Designing an antibody Fv against a Holdemania response regulator

The target is a response regulator from Holdemania, possibly a single domain of it: MMIRVSLIEDSLPEIQRMEEILNRIQHDEKLNLQITVFQDGESFSSIPPHSFDLALLDIQMDKMDETQAAAKIRKQDEDLIIIFISNLAQYPLCNTK

We start from this antibody Fv: VH: QVQLVQSGAEVKKPGSSVKVSCKASGYTFTDYSIHWVRQAPGQGLEWMGWIYPSTGSRQYNEKFKGRVTITADKSTSTAYMELSSLRSEDTAVYYCARINEYDNYWGQGTTVTVSS VL: DIQMTQSPSSLSASVGDRVTITCKASQNVKKYVAWYQQKPGKAPKSLISSASNLQSGVPSRFSGSGSGTDFTLTISSLQPEDFATYFCQQLDIFPLTFGQGTKVEIK

In silico complex, binder last:
Amino acid sequence: MMIRVSLIEDSLPEIQRMEEILNRIQHDEKLNLQITVFQDGESFSSIPPHSFDLALLDIQMDKMDETQAAAKIRKQDEDLIIIFISNLAQYPLCNTK
Amino acid sequence: QVQLVQSGAEVKKPGSSVKVSCKASGYTFTDYSIHWVRQAPGQGLEWMGWIYPSTGSRQYNEKFKGRVTITADKSTSTAYMELSSLRSEDTAVYYCARINEYDNYWGQGTTVTVSS
Amino acid sequence: DIQMTQSPSSLSASVGDRVTITCKASQNVKKYVAWYQQKPGKAPKSLISSASNLQSGVPSRFSGSGSGTDFTLTISSLQPEDFATYFCQQLDIFPLTFGQGTKVEIK
């Protein structure tokens, strides 16, 4: 089963940390994840309803526009699962397991 | 040992396309992003885009808008960069690189010459 | 786009000298700056990652420091093989961007 995931994040190290986590989940749970990255909330909020199954938003103090975009998308797509991710900036990118 | 081995030099005419390959070895190909960077003669380095092979995530530098396509073949551990509508200013050495915050590995470079 | 401004654009120094190259980002890039060495006709070689992490196989005379917007590469005792061009790169925010380079010439 393919799960269409949107990731709203503009920082490469943060994207890489999230990709590592999602890749582990994909293997451990035997899921097929397709990730599309959006660099800001505006580009994400312009997406047609039902384009994704899951949205991951990396919310930090200076990224309030993603929260507003999520609220807009929620009004248009009630089936979309939205997860807000915070306080990940302190975790180092890990290349080993 | 991490190695990125690129395809050979290309000479192209304006308006055509080029596709450069980058074969990875010495690590799990799907676990790391591959970036493409070019360097025109006597110029600095210019980032073109990246792909994360496991999930298909990718981003492009808007300066190339619509002319660059980056793909990966997981079965051969090979990444590709295709640049279309070539112009003389696209003459450069094209590098693939495994770039992250901990370490970076670069291919040997592929010279692409666009001459009218 | 984040602009990376290197200083100086070139320098000449003697073997044994302490060499300092600076890189300024146009906005905060945290620690996500890498330093590369490039010799003519060769691919860039990674020296430093995350502002200060020395890469495997790189001599200990190379060091990096900084965070936020101001970053420094230092060569504590310049050697003849250090003749090269040096680049900084931010790898925090897309598009990833490089400094214009610093050419180091040995006298």
């Amino acid at each position: 089963m393919m799960i269409r995931v949107s990731l709203i994040e503009d920082s490469l190290p943060e994207i890489q940390r999230m990709e590592e986590i999602l890749n582990r989940i994909q293997h451990d749970e035997k899921l097929n994840l397709q990730i599309t990255v959006f660099q800001d909330g505006e580009s994400f909020s312009s997406i047609p309803p039902h384009s994704f199954d899951l949205a991951l938003l990396d919310i930090q103090m200076d990224k309030m526009d993603e929260t507003q975009a999520a609220a807009k998308i929620r009004k248009q797509d009630e089936d979309l699962i939205i997860i807000f991710i915070s306080n990940l900036a302190q975790y180092p990118l890990c290349n080993t397991k | 040992q991490v190695q990125l081995v690129q395809s050979g030099a290309e000479v192209k005419k304006p308006g055509s396309s080029v596709k450069v390959s980058c074969k990875a070895s010495g690590y799990t190909f799907t676990d790391y992003s591959i970036h493409w960077v070019r360097q025109a003669p006597g110029q600095g380095l210019e980032w073109m885009g990246w792909i994360y092979p496991s999930t298909g995530s990718r981003q492009y530098n808007e300066k190339f808008k619509g002319r660059v396509t980056i793909t990966a073949d997981k079965s051969t551990s090979t990444a590709y960069m295709e640049l279309s509508s070539l112009r003389s200013e696209d003459t450069a050495v094209y590098y693939c690189a495994r770039i992250n915050e901990y370490d970076n590995y670069w291919g040997q470079g592929t010279t692409v010459t666009v001459s009218s | 786009d984040i602009q990376m401004t290197q200083s100086p654009s070139s320098l000449s120094a003697s073997v044994g000298d302490r060499v300092t190259i600076t890189c300024k980002a146009s906005q905060n890039v945290k620690k996500y700056v890498a330093w590369y060495q490039q010799k003519p006709g060769k691919a860039p070689k990674s020296l430093i990652s995350s502002a200060s992490n020395l890469q495997s196989g790189v001599p200990s005379r190379f060091s990096g420091s900084g965070s936020g917007t101001d970053f420094t590469l230092t060569i504590s005792s310049l050697q003849p093989e250090d003749f090269a061009t040096y680049f900084c790169q931010q790898l925090d925010i897309f598009p990833l961007t490089f400094g214009q380079g610093t050419k180091v010439e040995i006298k």

The site centres on a target helix running through Leu12, Pro13, Ile15, Gln16, Arg17, Glu19 and Asn23. Beside it lie the strand residues Ile35 and Val37 and the loop residues Asp10, Ser11 and Gln39. The light chain covers the Leu12 end, while the heavy chain follows the helix and reaches across to the strand.

Antibody residues carry the prefix H: or L:, target residues carry none, and numbering is sequential along each chain. All the structures and effects we discuss are computed, with nothing measured experimentally. Each step makes replacements in the best design so far, which we call the reference.

1. H:S54G is predicted to be helpful and becomes the reference. In CDR-H2, H:Ser54 hydrogen-bonds to Asn23. Glycine only grazes Asn23 and Gln26, but the backbone of H:Thr30 now bonds to Asn23. Removing the side chain may let the neighbouring loops settle against the helix.

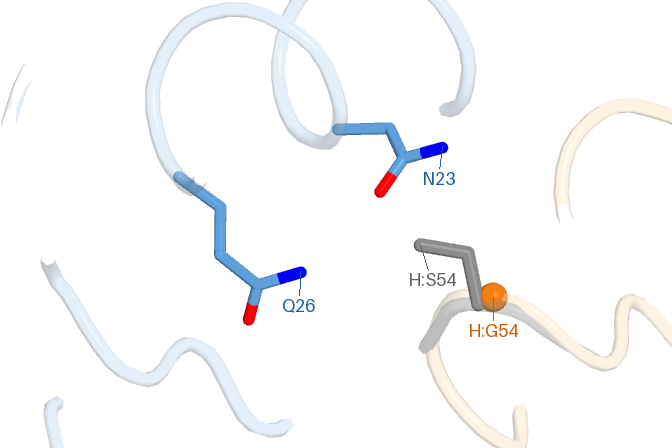
H:S54G beside Asn23 and Gln26, with the old side chain in gray, the new residue in orange and target residues in blue. Throughout, dashed lines are the polar contacts of just the one model drawn; the text counts only contacts that most of the models share.

2. With H:S33T/H:T55S/H:R58T/L:F94Q, predicted affinity is higher, and all four replacements carry forward. In CDR-L3, L:Phe94 rests against Leu12 and Ile15, whereas glutamine uses its backbone to hydrogen-bond with Gln39 and the Asp10 backbone. H:Thr33 keeps the bond to Gln16, H:Ser55 keeps the bond to Glu19, and H:58 stays off the target. Elsewhere, H:Trp50 gains Leu12, H:Tyr52 takes over the Asn23 bond from H:Thr30, and H:Gln59 loses its bond to Gln39. We cannot credit any single replacement.

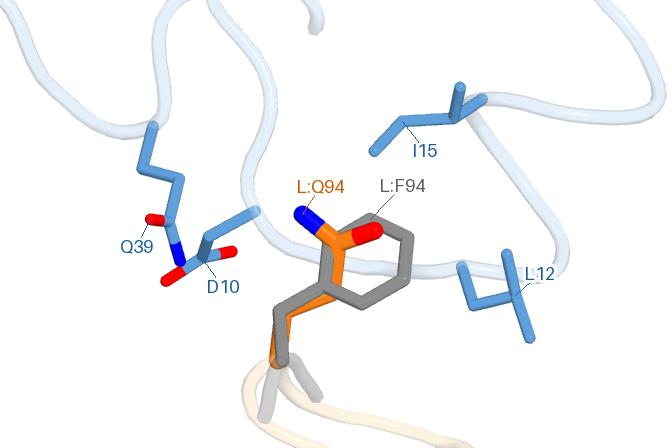
L:F94Q with Asp10, Leu12, Ile15 and Gln39.

3. H:T33S/L:L96V is a poorer predicted binder, so the reference stays. Each side chain loses a carbon: serine gives up the Gln16 hydrogen bond, and valine scarcely reaches Leu12. H:His35 also loses Leu12, and the H:Ile99 backbone loses its bond to Gln16. Serine bonds to Gln16 in the starting design, so looser packing around Leu12 may be part of the problem.

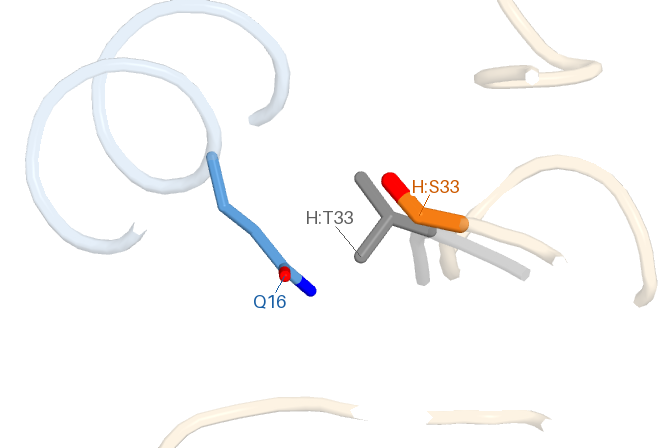
H:T33S next to Gln16.

4. H:Y52F/H:G54F/H:I99F/L:Y32H is expected to reduce affinity sharply and is set aside. Replacing the tyrosines removes hydrogen bonds from H:52 to Asn23 and from L:32, in CDR-L1, to Arg17. H:Phe54 lies against Asn23 and Gln26, and H:Phe99 in CDR-H3 retains the backbone bond to Gln16. The added aromatic surface apparently does not make up for the other changes.

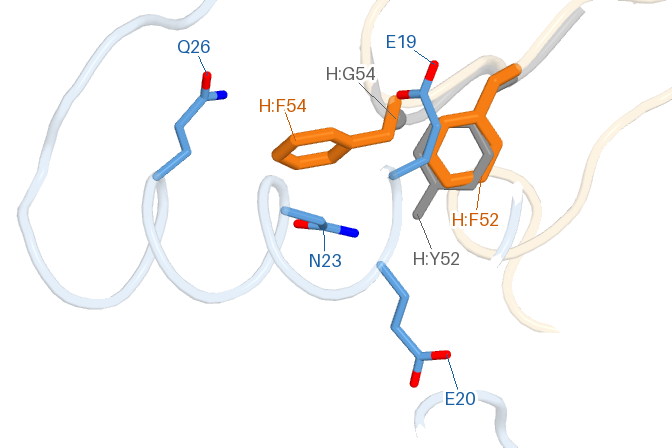
H:Y52F/H:G54F with Glu19, Glu20, Asn23 and Gln26.

5. For H:T33S/H:N100T/L:L91I/L:Q94S, predicted affinity is much lower. The first three positions keep roughly their old contacts, but L:Ser94 loses the backbone bonds to Asp10 and Gln39, and H:Tyr52 disengages from Asn23. A side chain can influence where its backbone sits, so glutamine may help position CDR-L3, although this step does not isolate it.

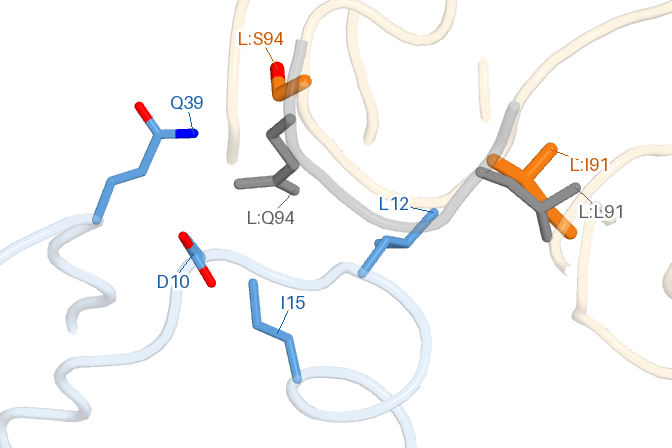
L:Q94S/L:L91I with Asp10, Leu12, Ile15 and Gln39.

6. H:Y52H/H:S55N is predicted to be harmless but offers no gain, and we keep the reference. Histidine still lies against Glu19 while losing Asn23. Asparagine, like serine, bonds to Glu19 and touches Ile35. In this pairing, at least, the hydrogen bond from H:52 to Asn23 seems dispensable.

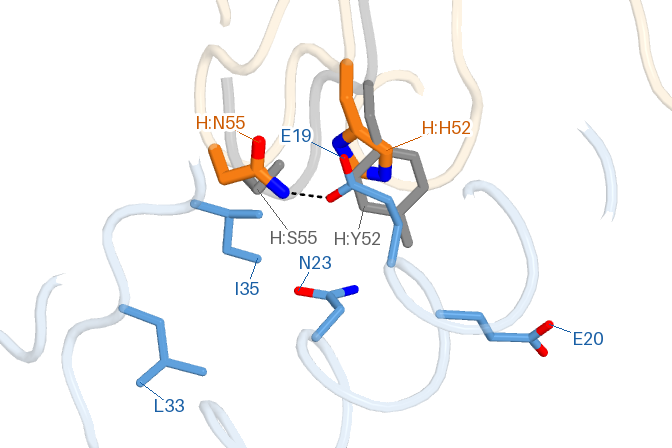
H:S55N/H:Y52H with Glu19, Glu20, Asn23, Leu33 and Ile35.

7. H:Y52I/L:Y32R is predicted to be very harmful. In the reference, H:Tyr52 covers Glu19 and Asn23, while L:Tyr32 sits on Pro13 and bonds to Arg17. The variant cannot be placed reliably on the target, so we have no new contacts to read. Losing both rings, or bringing a positive charge near Arg17, could be responsible.

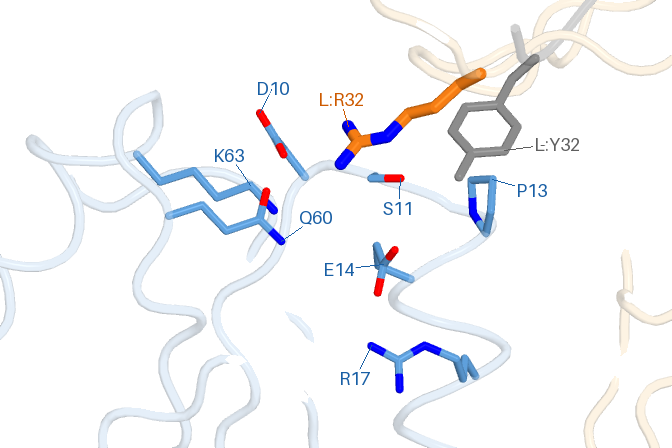
L:Y32R with Asp10, Ser11, Pro13, Glu14, Arg17, Gln60 and Lys63.

8. H:Y52R/L:L91Y is a far poorer predicted binder. Arginine forms a salt bridge with Glu19, and tyrosine meets Pro13 more fully than leucine does. However, the antibody shifts, separating H:His35 from Leu12 and H:Trp50 from Ile15, and breaking the bond from H:Ser55 to Glu19. Attractive local contacts seem to come at the expense of the overall fit.

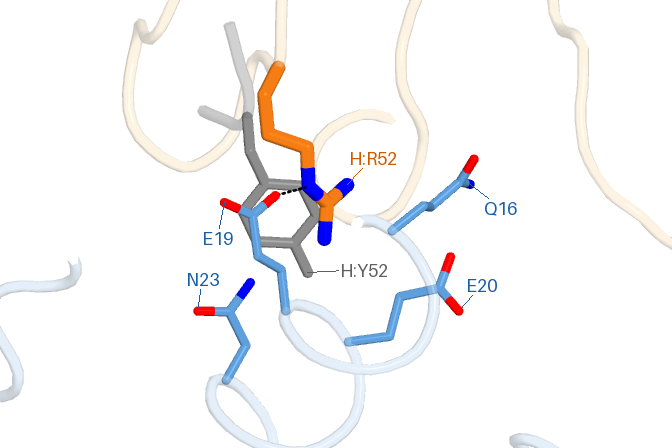
H:Y52R with Gln16, Glu19, Glu20 and Asn23.

9. H:S55D/L:L96K is expected to reduce affinity greatly. No dependable binding arrangement emerges, but the old contacts suggest two reasons. Aspartate puts a negative charge where serine bonds to the acidic Glu19, and lysine puts a positive charge where leucine meets the hydrophobic Leu12.

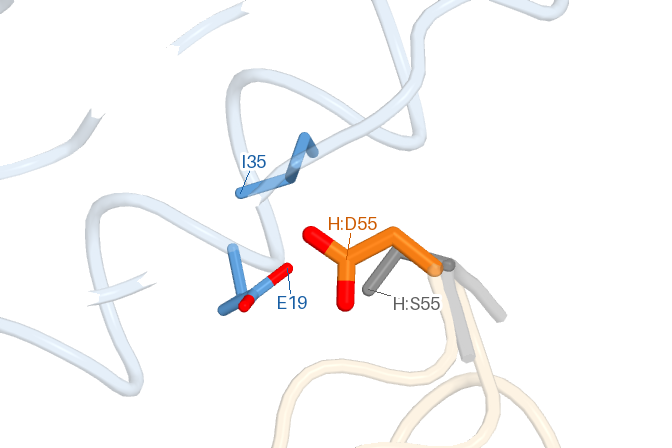
H:S55D laid onto the reference pose, with Glu19 and Ile35.

10. With H:S55N/H:S57G/L:Y32F/L:L96W, predicted affinity is far lower. Both CDR-H2 positions lose their bonds to Glu19, with asparagine turning to the Ile35 backbone. L:Phe32 touches Ser11, Pro13 and Glu14 but lacks the hydroxyl that bonds to Arg17. The bulky L:Trp96 reaches Asp10 and Ile15 as well as Leu12. The antibody moves, the salt bridge from H:Glu101 to Arg17 breaks, and L:Lys30 approaches the like-charged Lys63. These polar costs plausibly outweigh the extra packing.

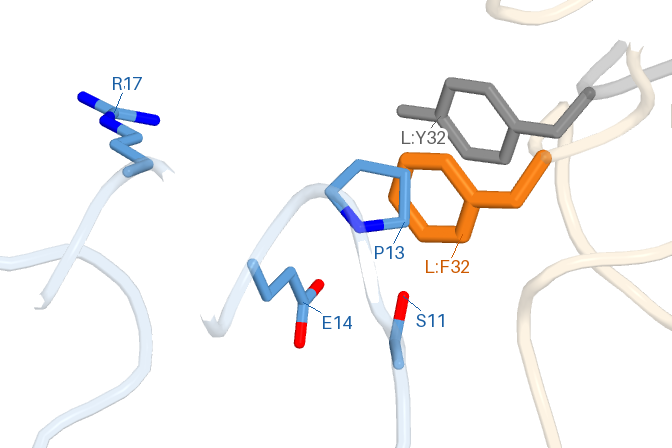
L:Y32F with Ser11, Pro13, Glu14 and Arg17.

11. H:T30Y is predicted to be harmful. This CDR-H1 threonine only brushes Asn23, and tyrosine adds just a glancing contact with His27. H:Tyr52 loses its bond to Asn23, but step 6 tolerates a similar loss, so the contacts do not fully explain the result.

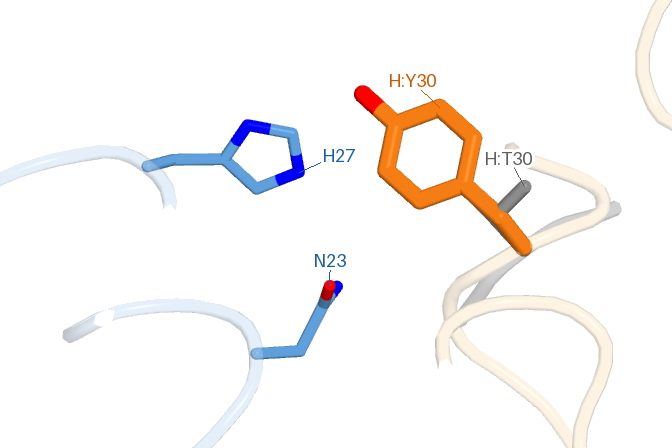
H:T30Y beside Asn23 and His27.

12. H:S57I gives a much poorer predicted binder. The serine hydroxyl bonds to Glu19, whereas isoleucine leans on Ile35 and Val37. Nearby, H:Tyr52 loses Asn23 and H:Ser55 loses Ile35. This lone replacement suggests that a small polar partner for Glu19 suits H:57 better than a hydrophobic partner for the strand.

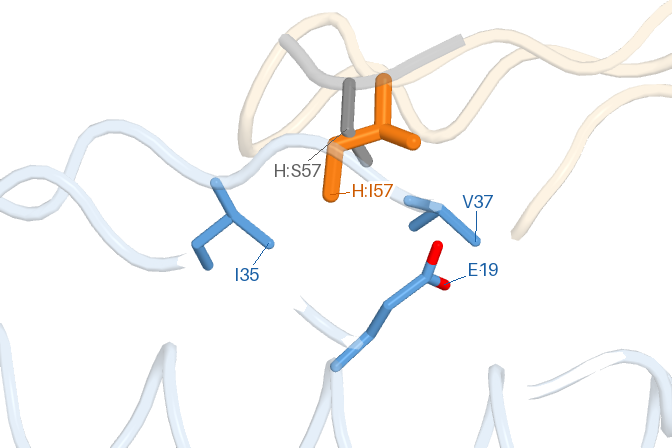
H:S57I with Glu19, Ile35 and Val37.

13. H:S55T/H:N104T is expected to enhance affinity and becomes the reference. The restored H:Thr55 keeps the Glu19 bond and the Ile35 contact and, with one more methyl group, also meets Asn23. H:Tyr52 gains Glu20, and the backbones of H:Thr30 and H:Gly54 bond to Asn23 and Gln26, respectively. H:104 in CDR-H3 has no lasting target contact before or after. A snugger CDR-H2 is a plausible explanation, though H:Thr104 may contribute indirectly.

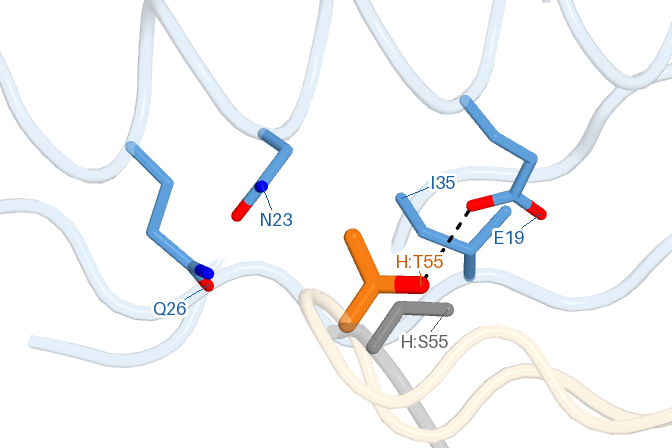
H:S55T with Glu19, Asn23, Gln26 and Ile35.

14. For H:T33S/H:Y102S/L:K30G/L:L91F, predicted affinity is lower, and the reference stands. H:Ser33 keeps the Gln16 bond, and neither H:102 nor L:30 holds the target in either design. L:Phe91 gains packing against Pro13, while H:Tyr52 loses its Asn23 bond. These modest changes leave the cause unclear.

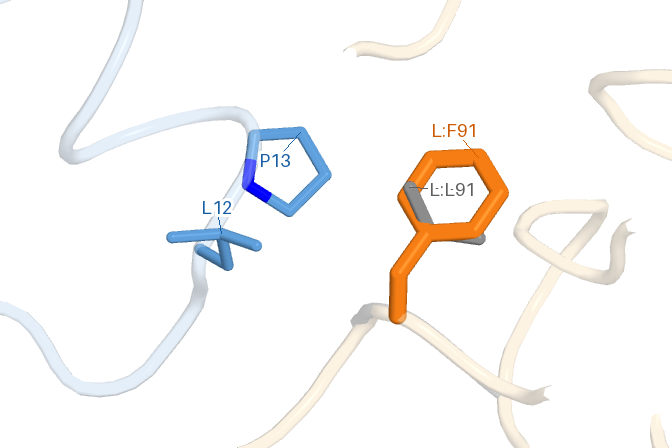
L:L91F beside Leu12 and Pro13.

15. H:H35W is predicted to be strongly harmful. H:His35 sits against Leu12, as do H:Trp50 and L:Leu96. With tryptophan, the modelled complex is too uncertain to interpret. The likeliest inference is that the larger ring overfills the space around Leu12.

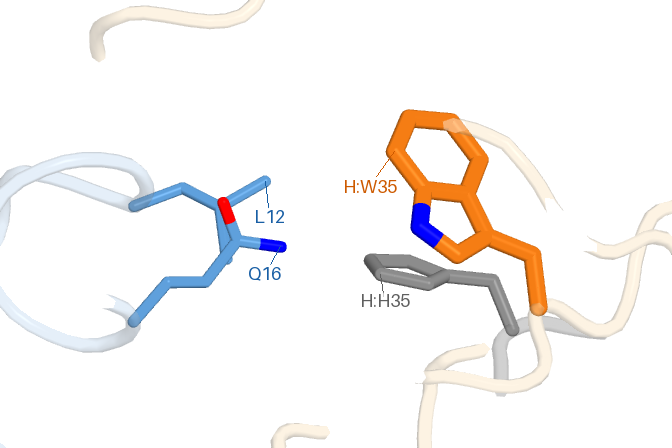
H:H35W laid onto the reference pose, with Leu12 and Gln16.

16. H:T33V/L:D92K is expected to reduce affinity substantially. Valine resembles threonine in shape and still touches Gln16, but has no hydroxyl to bond with it. L:Lys92 keeps the backbone bond to Leu12 but loses the aspartate's bond to Ser11, and L:Ile93 also loses Ser11. Either polar loss, or the charge reversal, could matter.

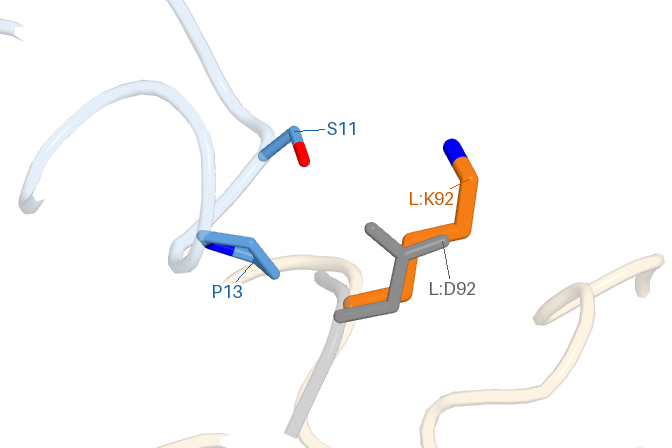
L:D92K with Ser11 and Pro13.

17. H:T55Y is a poorer predicted binder and is not kept. Tyrosine bonds to the backbones of Leu22 and Asn23 and spreads over those residues, Gln26, Leu33 and Ile35. It gives up the Glu19 bond, however, while H:Thr30 loses its Asn23 bond and H:Tyr52 loses packing against Glu20 and Asn23. The larger footprint appears to be worth less than the network it disturbs.

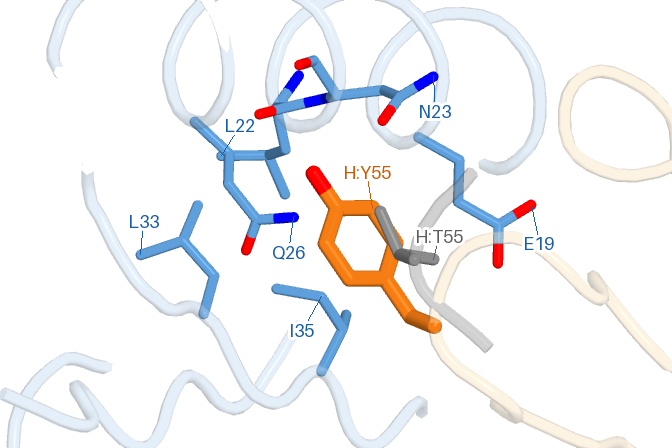
H:T55Y with Glu19, Leu22, Asn23, Gln26, Leu33 and Ile35.

The best design overall comes from step 13. It differs from the start by H:S33T/H:S54G/H:R58T/H:N104T/L:F94Q and is a far better predicted binder, with a confidently modelled interface.

Here is its sequence: VH: QVQLVQSGAEVKKPGSSVKVSCKASGYTFTDYTIHWVRQAPGQGLEWMGWIYPGTGSTQYNEKFKGRVTITADKSTSTAYMELSSLRSEDTAVYYCARINEYDTYWGQGTTVTVSS VL: DIQMTQSPSSLSASVGDRVTITCKASQNVKKYVAWYQQKPGKAPKSLISSASNLQSGVPSRFSGSGSGTDFTLTISSLQPEDFATYFCQQLDIQPLTFGQGTKVEIK

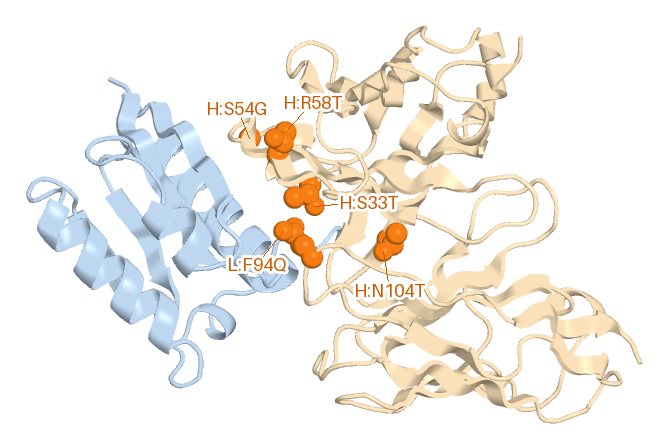
The whole final complex, with the target in pale blue, the antibody in pale orange and the side chains that differ from the start as orange spheres.

So what does this target want from a binder? Around Leu12 and Ile15, the predictions favor a close-fitting, uncharged pocket made of H:His35, H:Trp50 and L:Leu96, with the ring of L:Tyr32 on Pro13. Along the polar part of the helix, they favor small hydroxyl side chains: H:Thr33 for Gln16, and H:Thr55 and H:Ser57 for Glu19. H:52 suits a polar ring, tyrosine or possibly histidine, and H:54 suits glycine. The preferred design also pairs H:Glu101 with Arg17, H:Gln59 with Val37, L:Asp92 with Ser11, and L:Gln94 with Asp10 and Gln39.

The clearest things to avoid, because single replacements isolate them, are bulky residues at H:30, H:35, H:55 and H:57. Combined replacements also argue against an acid beside Glu19, a charge in the Leu12 pocket, and positive residues at H:52, L:32 or L:92. Across this site, the predictions favor keeping the compact hydrogen-bond network over adding contact area.